# Redesigning a Nanobody Loop against a *Lupinus* Knottin

The target is a knottin, scorpion toxin domain protein from *Lupinus*.

Target sequence: MAEAFVKKMTLFIVVTLLVWKIQPAECNALNYPLSPCSQPDCMDNCKRILRELYIIGFCANISSCICIYI

Starting nanobody, numbered sequentially along the chain: QVQLQESGGGLVQAGGSLRLSCAASGSISSDSFMGWYRQAPGKEREFVAGINSSGNTNYADSVKGRFTISRDNAKNTVYLQMNSLKPEDTAVYYCAVSQYDVDPRLLSRDGAYQYWGQGTQVTVSS

Predicted complex (target, then binder):
């Protein structure tokens, strides 16, 4: 009973410390000129350029595609 | 709109030197990245060297110690000093500009650059 409680508290403390060391995901941005910009074309260009690093692509305006990556 | 004009290519004997220049016209971002690519006959285009607006440089392994990139922000001009040239350096050299700094993992990805020059021939004879 007391050993199980201590083990649970130790695990909670270790998990809490690991969460504090978890850094926020770092994201980078690439501004890709695309005119006219459409959502499908922006995403396709972002995927082609970034490949495994790709997260998402979206048009900032009619002539600019923003690619977000790891 | 940015237009790029390369100059300084030509024929040189092995061991010689050349200096390439690329002048950019139009609006260049204060965060821009300027670089050089090359393409030899029958080969894919490859990254050679690049420099950001803060003067941080990157080089392909094949040219480190022989080539030096520099830029003049007031003239929007990038230079490539090529020393100890080898026949393997024979290629068309292209200037490229990104309006944003380029992540080192993207240096070899031509889609990271929005503007390209028409190229200048460099030929290194034995």
């Amino acid at each position: 009973m007391a050993e199980a409680f201590v083990k649970k508290m130790t695990l909670f403390i270790v998990v809490t410390l690991l969460v504090w060391k978890i850094q926020p995901a770092e994201c980078n941005a690439l501004n890709y000129p695309l005119s006219p910009c459409s959502q499908p074309d922006c995403m396709d260009n972002c995927k082609r350029i970034l490949r495994e690093l790709y997260i998402i692509g979206f048009c900032a305006n009619i002539s600019s595609c923003i690619c977000i990556y790891i | 709109q940015v237009q790029l004009q390369e100059s300084g290519g030509g024929l040189v004997q092995a061991g010689g030197s050349l200096r390439l220049s690329c002048a950019a016209s139009g609006s260049i971002s204060s965060d821009s990245f300027m670089g050089w690519y090359r393409q030899a006959p029958g080969k894919e285009r490859e990254f050679v060297a690049g420099i950001n607006s803060s003067g941080n440089t990157n080089y392909a392994d094949s040219v480190k110690g022989r080539f030096t990139i520099s830029r003049d922000n007031a003239k929007n001009t990038v230079y490539l000093q090529m020393n100890s040239l080898k026949p393997e350096d024979t290629a068309v050299y292209y200037c490229a500009v990104s309006q944003y700094d380029v992540d080192p993992r993207l240096l070899s990805r031509d889609g990271a650059y929005q503007y390209w020059g028409q190229g200048t021939q460099v030929t290194v004879s034995s």

The structures of target and binder are computed models, and every binding outcome reported here is a prediction drawn from such models, not a measurement.

## Step 1: A112V

The first mutation replaces Ala112, in the binder's CDR3, with valine. In the starting design this alanine makes only marginal contact with the target's Leu30 and Ile49. When A112V is assessed, the binder is predicted to outperform the parent sequence. Val112 now rests against the target's Leu30, and the binder's Asp103 gains a hydrogen bond to the target's Tyr69. The likely reason is size: valine offers more nonpolar surface to Leu30 than alanine does. Val112 is carried forward.

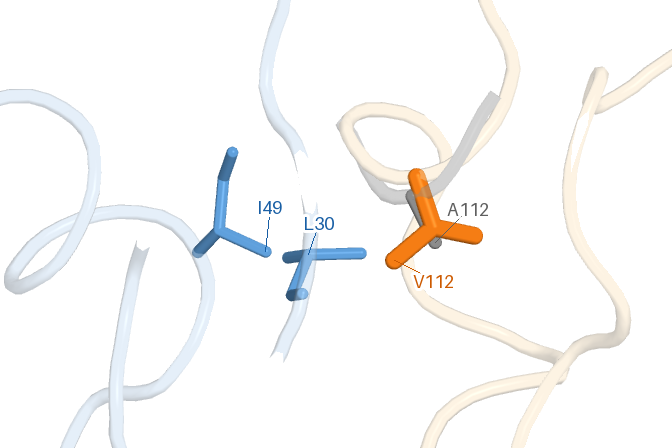
Close-up of A112V, with the old side chain in gray, the new one in orange and the target's Leu30 and Ile49 in blue. These views use one predicted model apiece and draw its polar contacts as dashes; the text goes by what most predictions agree on, which may be fewer bonds.

## Step 2: R109L

Arg109, also in CDR3, is one of the binder's most connected residues. Its side chain hydrogen-bonds to the backbone of the target's Ile49 and Leu50 and forms a salt bridge with Glu52, although it also lies close to the like-charged Arg51. R109L puts leucine in its place. The complex between the target and the R109L variant is predicted to bind far less tightly than the parent sequence, and the model no longer places the binder with confidence. Leucine can form neither the salt bridge nor the side-chain hydrogen bonds, which may be what this version of the loop cannot spare. Arg109 stays.

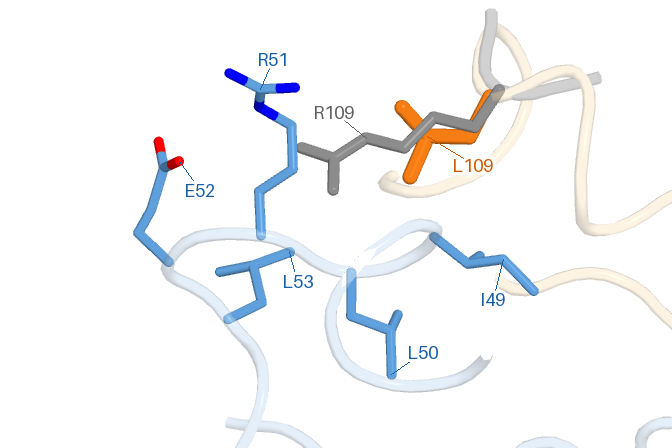
Close-up of R109L, with the target's Ile49, Leu50, Arg51, Glu52 and Leu53.

## Step 3: Y100F + R105N

Two CDR3 residues change together. Tyr100 lies against the target's Asn31, and the side chain of Arg105 hydrogen-bonds to the backbone of Ile70. It would seem, from the predictions, that Y100F + R105N leaves affinity for the target much lower. No reliable placement emerges for the variant, so there are no new contacts to read. Asparagine is shorter than arginine and uncharged, and may fail to reach Ile70, but the pair does not show which mutation does the harm. The parent sequence, with Val112, is unchanged.

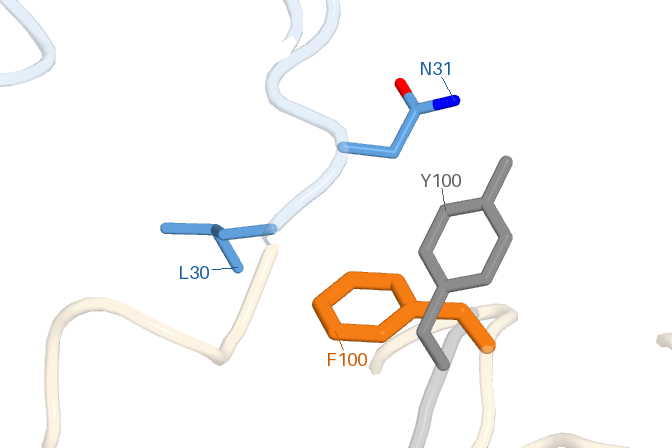
Close-up of Y100F, the variant laid onto the earlier design's pose, with the target's Leu30 and Asn31.

## Step 4: I28L + R109Y + V112A

This step joins a CDR1 mutation, I28L, to two in CDR3. Ile28 has no lasting contact with the target. Arg109 holds the backbone of Ile49 and Leu50 and pairs with Glu52, while Val112 covers Leu30; V112A restores the original alanine. Assessed together, the three mutations give a binder that is predicted to underperform the parent sequence by a wide margin, without a trustworthy pose. Losing arginine's charge and valine's nonpolar surface at once is a plausible cause, though their shares cannot be separated. None of the three is kept.

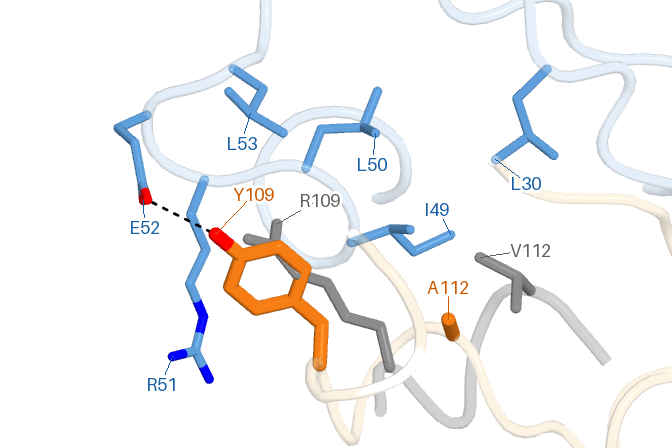
Close-up of R109Y and V112A, with target residues including Leu30, Ile49, Leu50 and Glu52.

## Step 5: D103P + P104E + S108Y

Three neighboring CDR3 positions change. Asp103 hydrogen-bonds to the target's Tyr69 and lies against it, whereas Pro104 and Ser108 have no steady contact. The complex between the target and the D103P + P104E + S108Y variant is predicted to bind more tightly than the parent sequence. Pro103 now sits on Leu30, while Glu104 and Tyr108 still make no steady contact. Elsewhere, Tyr100 reaches Tyr32 and Pro33 and Leu106 reaches Leu30, though Val112 gives up its own contact there. A nonpolar proline may suit Leu30 better than a charged aspartate, but the three mutations are not tested apart. All three are carried forward.

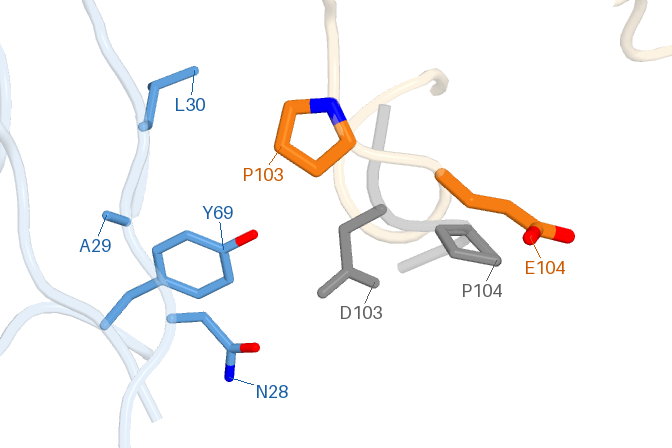
Close-up of D103P and P104E, with the target's Asn28, Ala29, Leu30 and Tyr69.

## Step 6: Y100L + R105G

Tyr100 now lies across the target's Asn31, Tyr32 and Pro33, and Arg105 keeps its hydrogen bond to the backbone of Ile70. Y100L removes the aromatic ring; R105G removes a whole side chain. It would seem, from the predictions, that Y100L + R105G leaves affinity for the target much lower. The modeled binder finds no dependable position. Glycine has no side chain with which to hold Ile70, and leucine has no ring to set against Tyr32, so either loss could contribute. The parent sequence remains that of step 5.

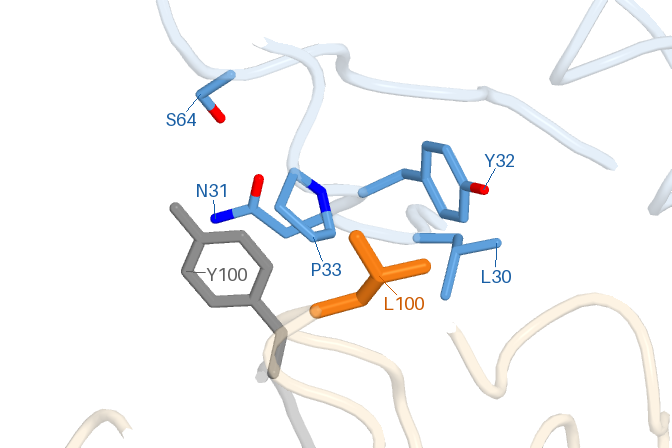
Close-up of Y100L, the variant laid onto the earlier design's pose, with the target's Leu30, Asn31, Tyr32, Pro33 and Ser64.

## Step 7: Y100L + R109S

Y100L appears again, this time with R109S. Tyr100 covers Asn31, Tyr32 and Pro33 of the target; Arg109 bonds to the backbone of Ile49 and Leu50, pairs with Glu52 and also lies against Leu53. When the pair is assessed, the binder is predicted to underperform the parent sequence by a large margin, and its pose is uncertain. Serine is small and uncharged, so it probably cannot replace arginine's reach or its salt bridge. The loss of the tyrosine ring may matter as well. Both original residues stay.

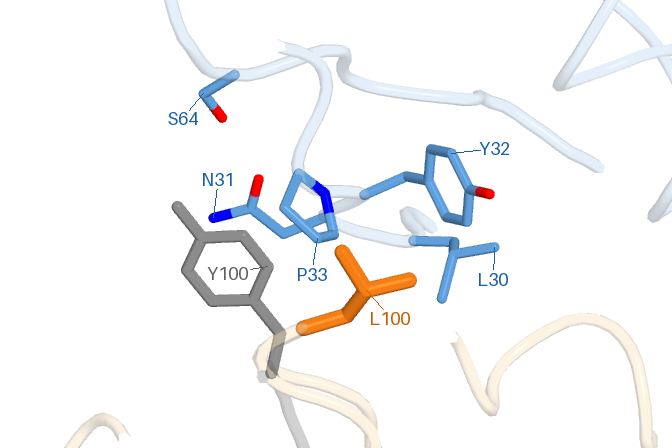
Close-up of Y100L, the variant laid onto the earlier design's pose, with target residues including Asn31, Tyr32 and Pro33.

## Step 8: R109F + G111Q

Here Arg109, with the same contacts to Ile49, Leu50, Glu52 and Leu53, becomes phenylalanine. Gly111, which only grazes the target's Tyr32, Arg48 and Ile49, becomes glutamine. The complex between the target and the R109F + G111Q variant is predicted to bind far less tightly than the parent sequence, with no firm placement of the binder. Phenylalanine is bulky and cannot pair with Glu52, while glutamine adds a side chain where glycine had none; either may be at fault. Neither mutation is adopted.

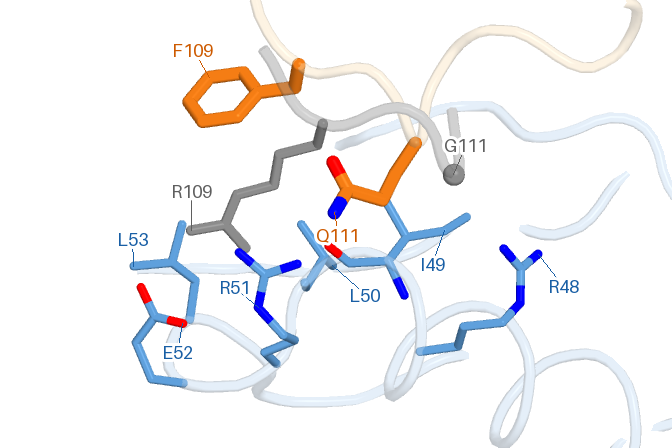
Close-up of R109F and G111Q, the variant laid onto the earlier design's pose, with target residues including Arg48, Ile49, Leu50 and Glu52.

## Step 9: Y100F + R105K

Both replacements are conservative: Y100F keeps the ring and R105K keeps the positive charge. Tyr100 touches Asn31, Tyr32 and Pro33 of the target, and Arg105 bonds to the backbone of Ile70. It would seem, from the predictions, that Y100F + R105K leaves affinity for the target lower. This time the pose can be read. Phe100 lies on Leu30, Tyr32 and Pro33, and Lys105 keeps the bond to Ile70 while touching Leu53. Gly111 gains a backbone hydrogen bond to Arg48, but Gln114 leaves Tyr32 and Pro33. These contacts do not clearly explain the decline; the missing tyrosine hydroxyl is one possibility. The parent sequence is kept.

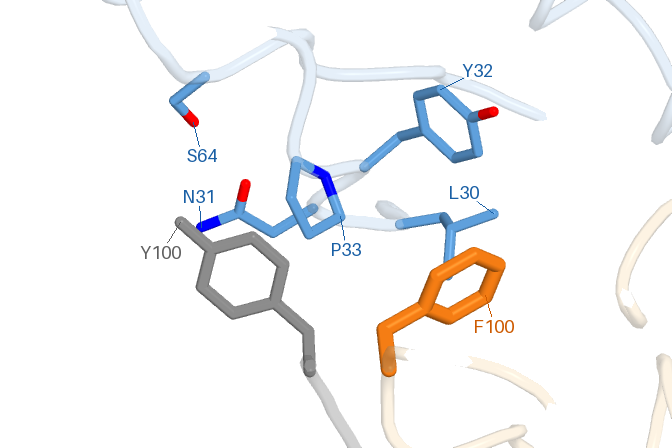
Close-up of Y100F, with the target's Leu30, Asn31, Tyr32, Pro33 and Ser64.

## Step 10: Q99N + D101R

At the start of CDR3, Gln99 lies against the target's Pro33, and Asp101 has no steady contact. Q99N shortens the first; D101R reverses the charge of the second. Assessed as a pair, they give a binder that is predicted to outperform the parent sequence. Asn99 makes no steady contact, and Arg101 only brushes Leu30 and Asn31. Gly111 gains a backbone hydrogen bond to Arg48, while Tyr100 leaves Asn31 and Gln114 leaves Tyr32 and Pro33. With more contacts lost than gained, the interface does not account for the improvement. Asn99 and Arg101 are both carried forward.

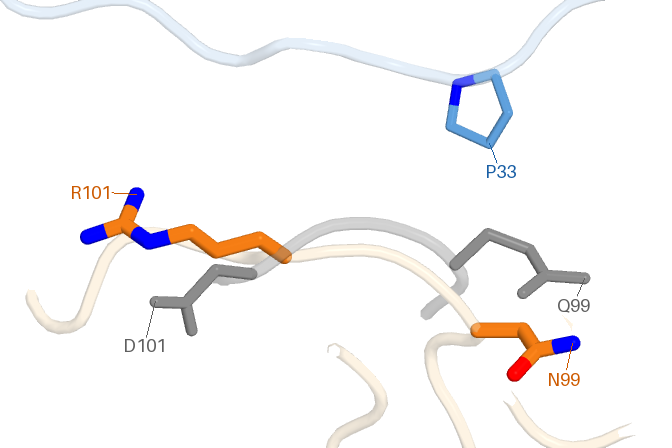
Close-up of Q99N and D101R, with the target's Pro33.

## Step 11: Y100F + L106Y

Tyr100 now lies on the target's Tyr32 and Pro33. Leu106 fills a nonpolar patch made by Leu30, Leu50 and Tyr69, and L106Y places a larger, more polar side chain there. The complex between the target and the Y100F + L106Y variant is predicted to bind far less tightly than the parent sequence, and the model cannot settle on a pose. Tyrosine may be too large for the space that leucine occupies, although Y100F is present too. Tyr100 and Leu106 remain.

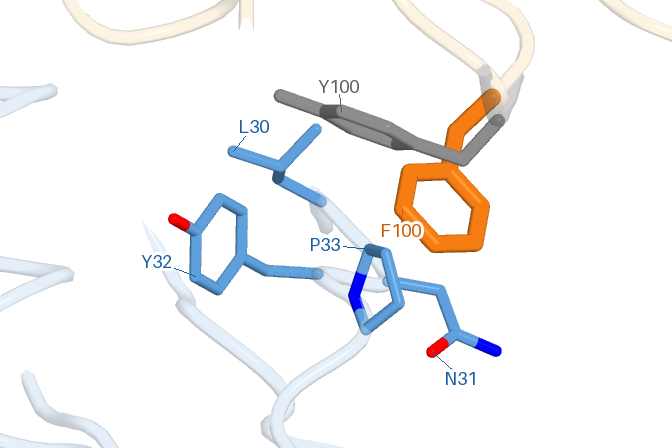
Close-up of Y100F, the variant laid onto the earlier design's pose, with the target's Leu30, Asn31, Tyr32 and Pro33.

## Step 12: R101D + R109Y

R101D restores the original aspartate at a position where arginine only brushes Leu30 and Asn31. R109Y replaces the residue that bonds to the backbone of Ile49 and Leu50, pairs with Glu52 and lies on Leu53. It would seem, from the predictions, that R101D + R109Y leaves affinity for the target much lower. Yet Tyr109 touches Leu50, Arg51, Glu52 and Leu53 and hydrogen-bonds to Glu52, and Tyr100 gains Leu30; Asp101 touches nothing steadily. The contacts therefore do not explain so large a drop. Both arginines stay.

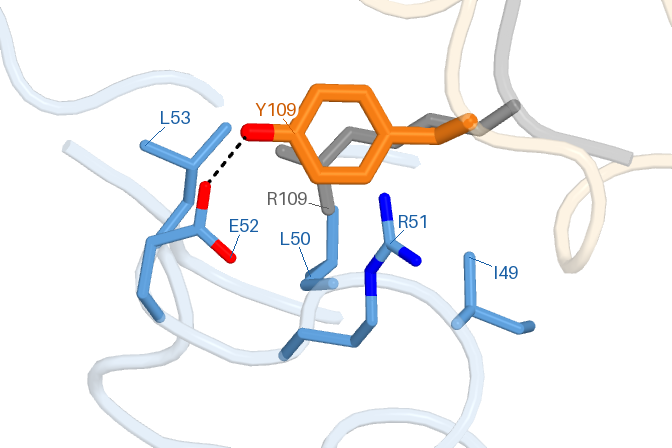
Close-up of R109Y, with the target's Ile49, Leu50, Arg51, Glu52 and Leu53.

## Step 13: F33A + R109L

R109L returns in the present background, joined by F33A in CDR1. Phe33 has no steady contact with the target, while Arg109 still holds Ile49, Leu50, Glu52 and Leu53. When the two mutations are assessed together, the binder is predicted to outperform the parent sequence. Leu109 lies on Leu50 alone, Ala33 stays clear of the target, and Tyr100 gains contact with Leu30. Nonpolar leucine is a reasonable match for Leu50, but that does not explain why it fares better here than in step 2. F33A, the intervening mutations or both may matter. Ala33 and Leu109 are carried forward.

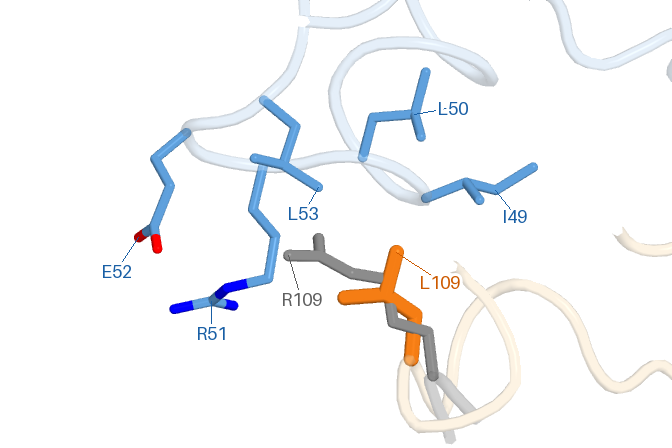
Close-up of R109L, with the target's Ile49, Leu50, Arg51, Glu52 and Leu53.

## Step 14: S54N + R101E

Ser54, in CDR2, has no steady contact with the target, and Arg101 still only brushes Leu30 and Asn31. S54N is a modest polar swap, whereas R101E reverses a charge. The complex between the target and the S54N + R101E variant is predicted to bind about as tightly as the parent sequence. Asn54 remains without contact, and Glu101 brushes the same two residues as the arginine did. With such slight contacts, the charge at 101 probably counts for little here. The parent sequence of step 13 is retained.

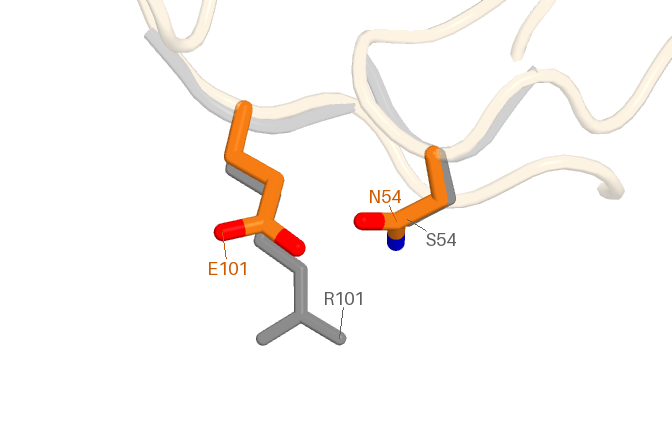
Close-up of S54N and R101E, with no target residue close enough to be drawn.

## Step 15: Y108R + G111D

Tyr108 only skims the target's Leu53, and Gly111 uses its backbone to hydrogen-bond to Arg48. It would seem, from the predictions, that Y108R + G111D leaves affinity for the target about where it was. Arg108 has no steady contact. Asp111 lies against Ile49 and forms a salt bridge with Arg51, as suits its negative charge, but the bond to Arg48 is gone. The new contact may simply offset the old one. Neither mutation is carried forward.

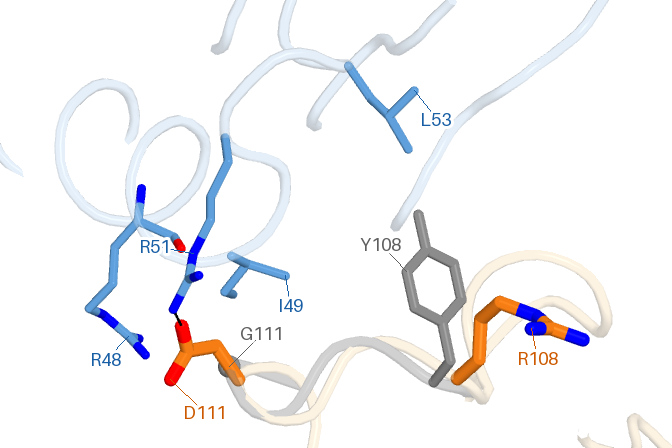
Close-up of Y108R and G111D, with the target's Arg48, Ile49, Arg51 and Leu53.

## Step 16: P103I + R105Q + G111D

G111D recurs with two further CDR3 mutations. Pro103 lightly touches the target's Ala29, Leu30 and Tyr69; Arg105 lies on Tyr69 and bonds to the backbone of Ile70; Gly111 holds Arg48 through its backbone. Assessed together, P103I + R105Q + G111D give a binder that is predicted to underperform the parent sequence by a wide margin, with no credible pose. Glutamine is shorter than arginine and lacks its charge, which may weaken the hold on Ile70, but P103I could also contribute. All three original residues stay.

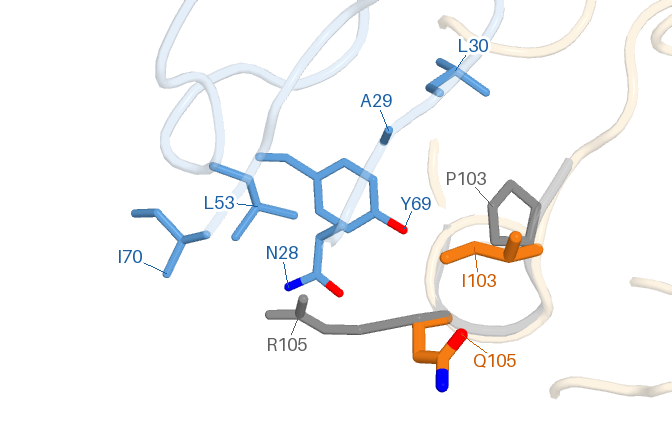
Close-up of P103I and R105Q, the variant laid onto the earlier design's pose, with target residues including Leu30, Tyr69 and Ile70.

## Step 17: L106A + L109E

Both leucines face nonpolar parts of the target: Leu106 touches Leu30, Leu50 and Tyr69, and Leu109 touches Leu50. L106A trims the first, and L109E gives the second a negative charge. The complex between the target and the L106A + L109E variant is predicted to bind far less tightly than the parent sequence, and its placement is unreliable. Less nonpolar surface at 106 and a charge facing Leu50 are both likely costs, in unknown proportion. The leucines remain.

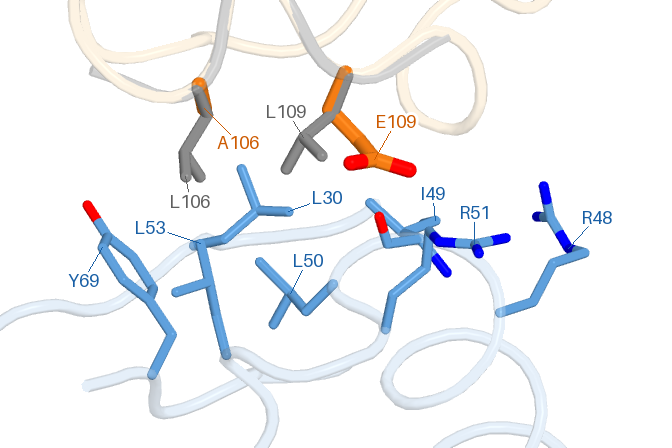
Close-up of L106A and L109E, the variant laid onto the earlier design's pose, with target residues including Leu30, Leu50 and Tyr69.

## Step 18: L106N + Y108L

Leu106, in the same contact with Leu30, Leu50 and Tyr69, becomes asparagine, and Tyr108, which skims Leu53, becomes leucine. It would seem, from the predictions, that L106N + Y108L leaves affinity for the target much lower. The model gives no secure pose. Polar asparagine is a poor match for a nonpolar patch, which makes L106N the likelier cause, though Y108L is not tested alone. The parent sequence stands.

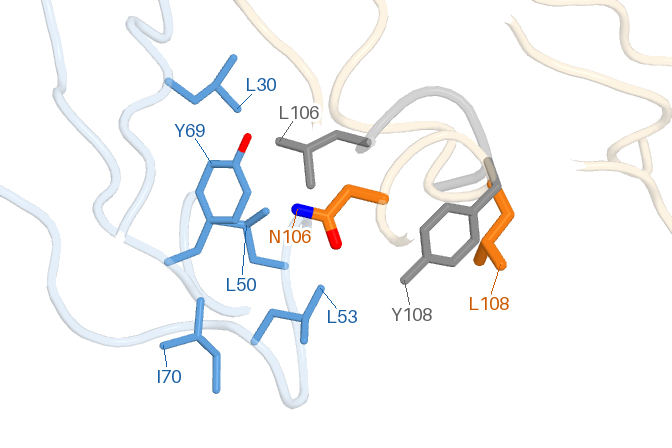
Close-up of L106N and Y108L, with the target's Leu30, Leu50, Leu53, Tyr69 and Ile70.

## The Final Design

The best design overall is the one reached at step 13. It differs from the starting nanobody by F33A, Q99N, D101R, D103P, P104E, S108Y, R109L and A112V, and it is predicted to bind far more tightly.

Final nanobody sequence: QVQLQESGGGLVQAGGSLRLSCAASGSISSDSAMGWYRQAPGKEREFVAGINSSGNTNYADSVKGRFTISRDNAKNTVYLQMNSLKPEDTAVYYCAVSNYRVPERLLYLDGVYQYWGQGTQVTVSS

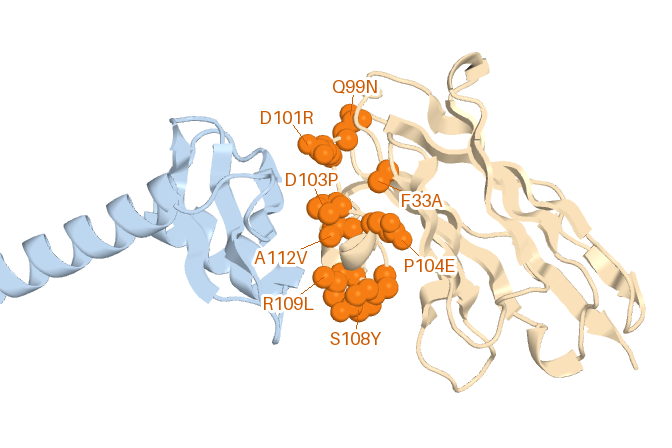
The whole final complex, with the target in pale blue, the binder in pale orange and the side chains that differ from the start as orange spheres.

## What This Target Wants from a Binder

The predictions favor a CDR3 that sets nonpolar and aromatic side chains against the target's Leu30, Tyr32, Pro33, Leu50 and Tyr69, with a few polar anchors at the edges.

Position 106 calls for leucine. Tyrosine, alanine and asparagine all appear in variants that fall far behind, always with a second mutation. Position 100 favors tyrosine, set on Leu30, Tyr32 and Pro33; phenylalanine and leucine appear only in losing pairs, so their own cost is unproven. Position 105 favors arginine, which reaches the backbone of Ile70. Asparagine, glycine and glutamine accompany large losses and lysine a smaller one, again never alone.

Position 109 depends on its surroundings. Arginine serves the earlier designs, and leucine succeeds only in the later one, alongside F33A. Serine, phenylalanine, tyrosine and glutamate all accompany large losses. At 112, valine is favored over alanine, the clearest single comparison here. Proline at 103 arrives with a favorable group, and the one variant that replaces it with isoleucine fares badly, though in company.

Other positions seem more tolerant: arginine and glutamate at 101 perform alike, as do the original pair and Y108R + G111D. What the predictions advise against is placing polar or charged groups against the leucine-rich patch, trimming Leu106, or giving up Arg105. A longer list of contacts is also no guarantee, since Tyr109 gains several and still falls far behind.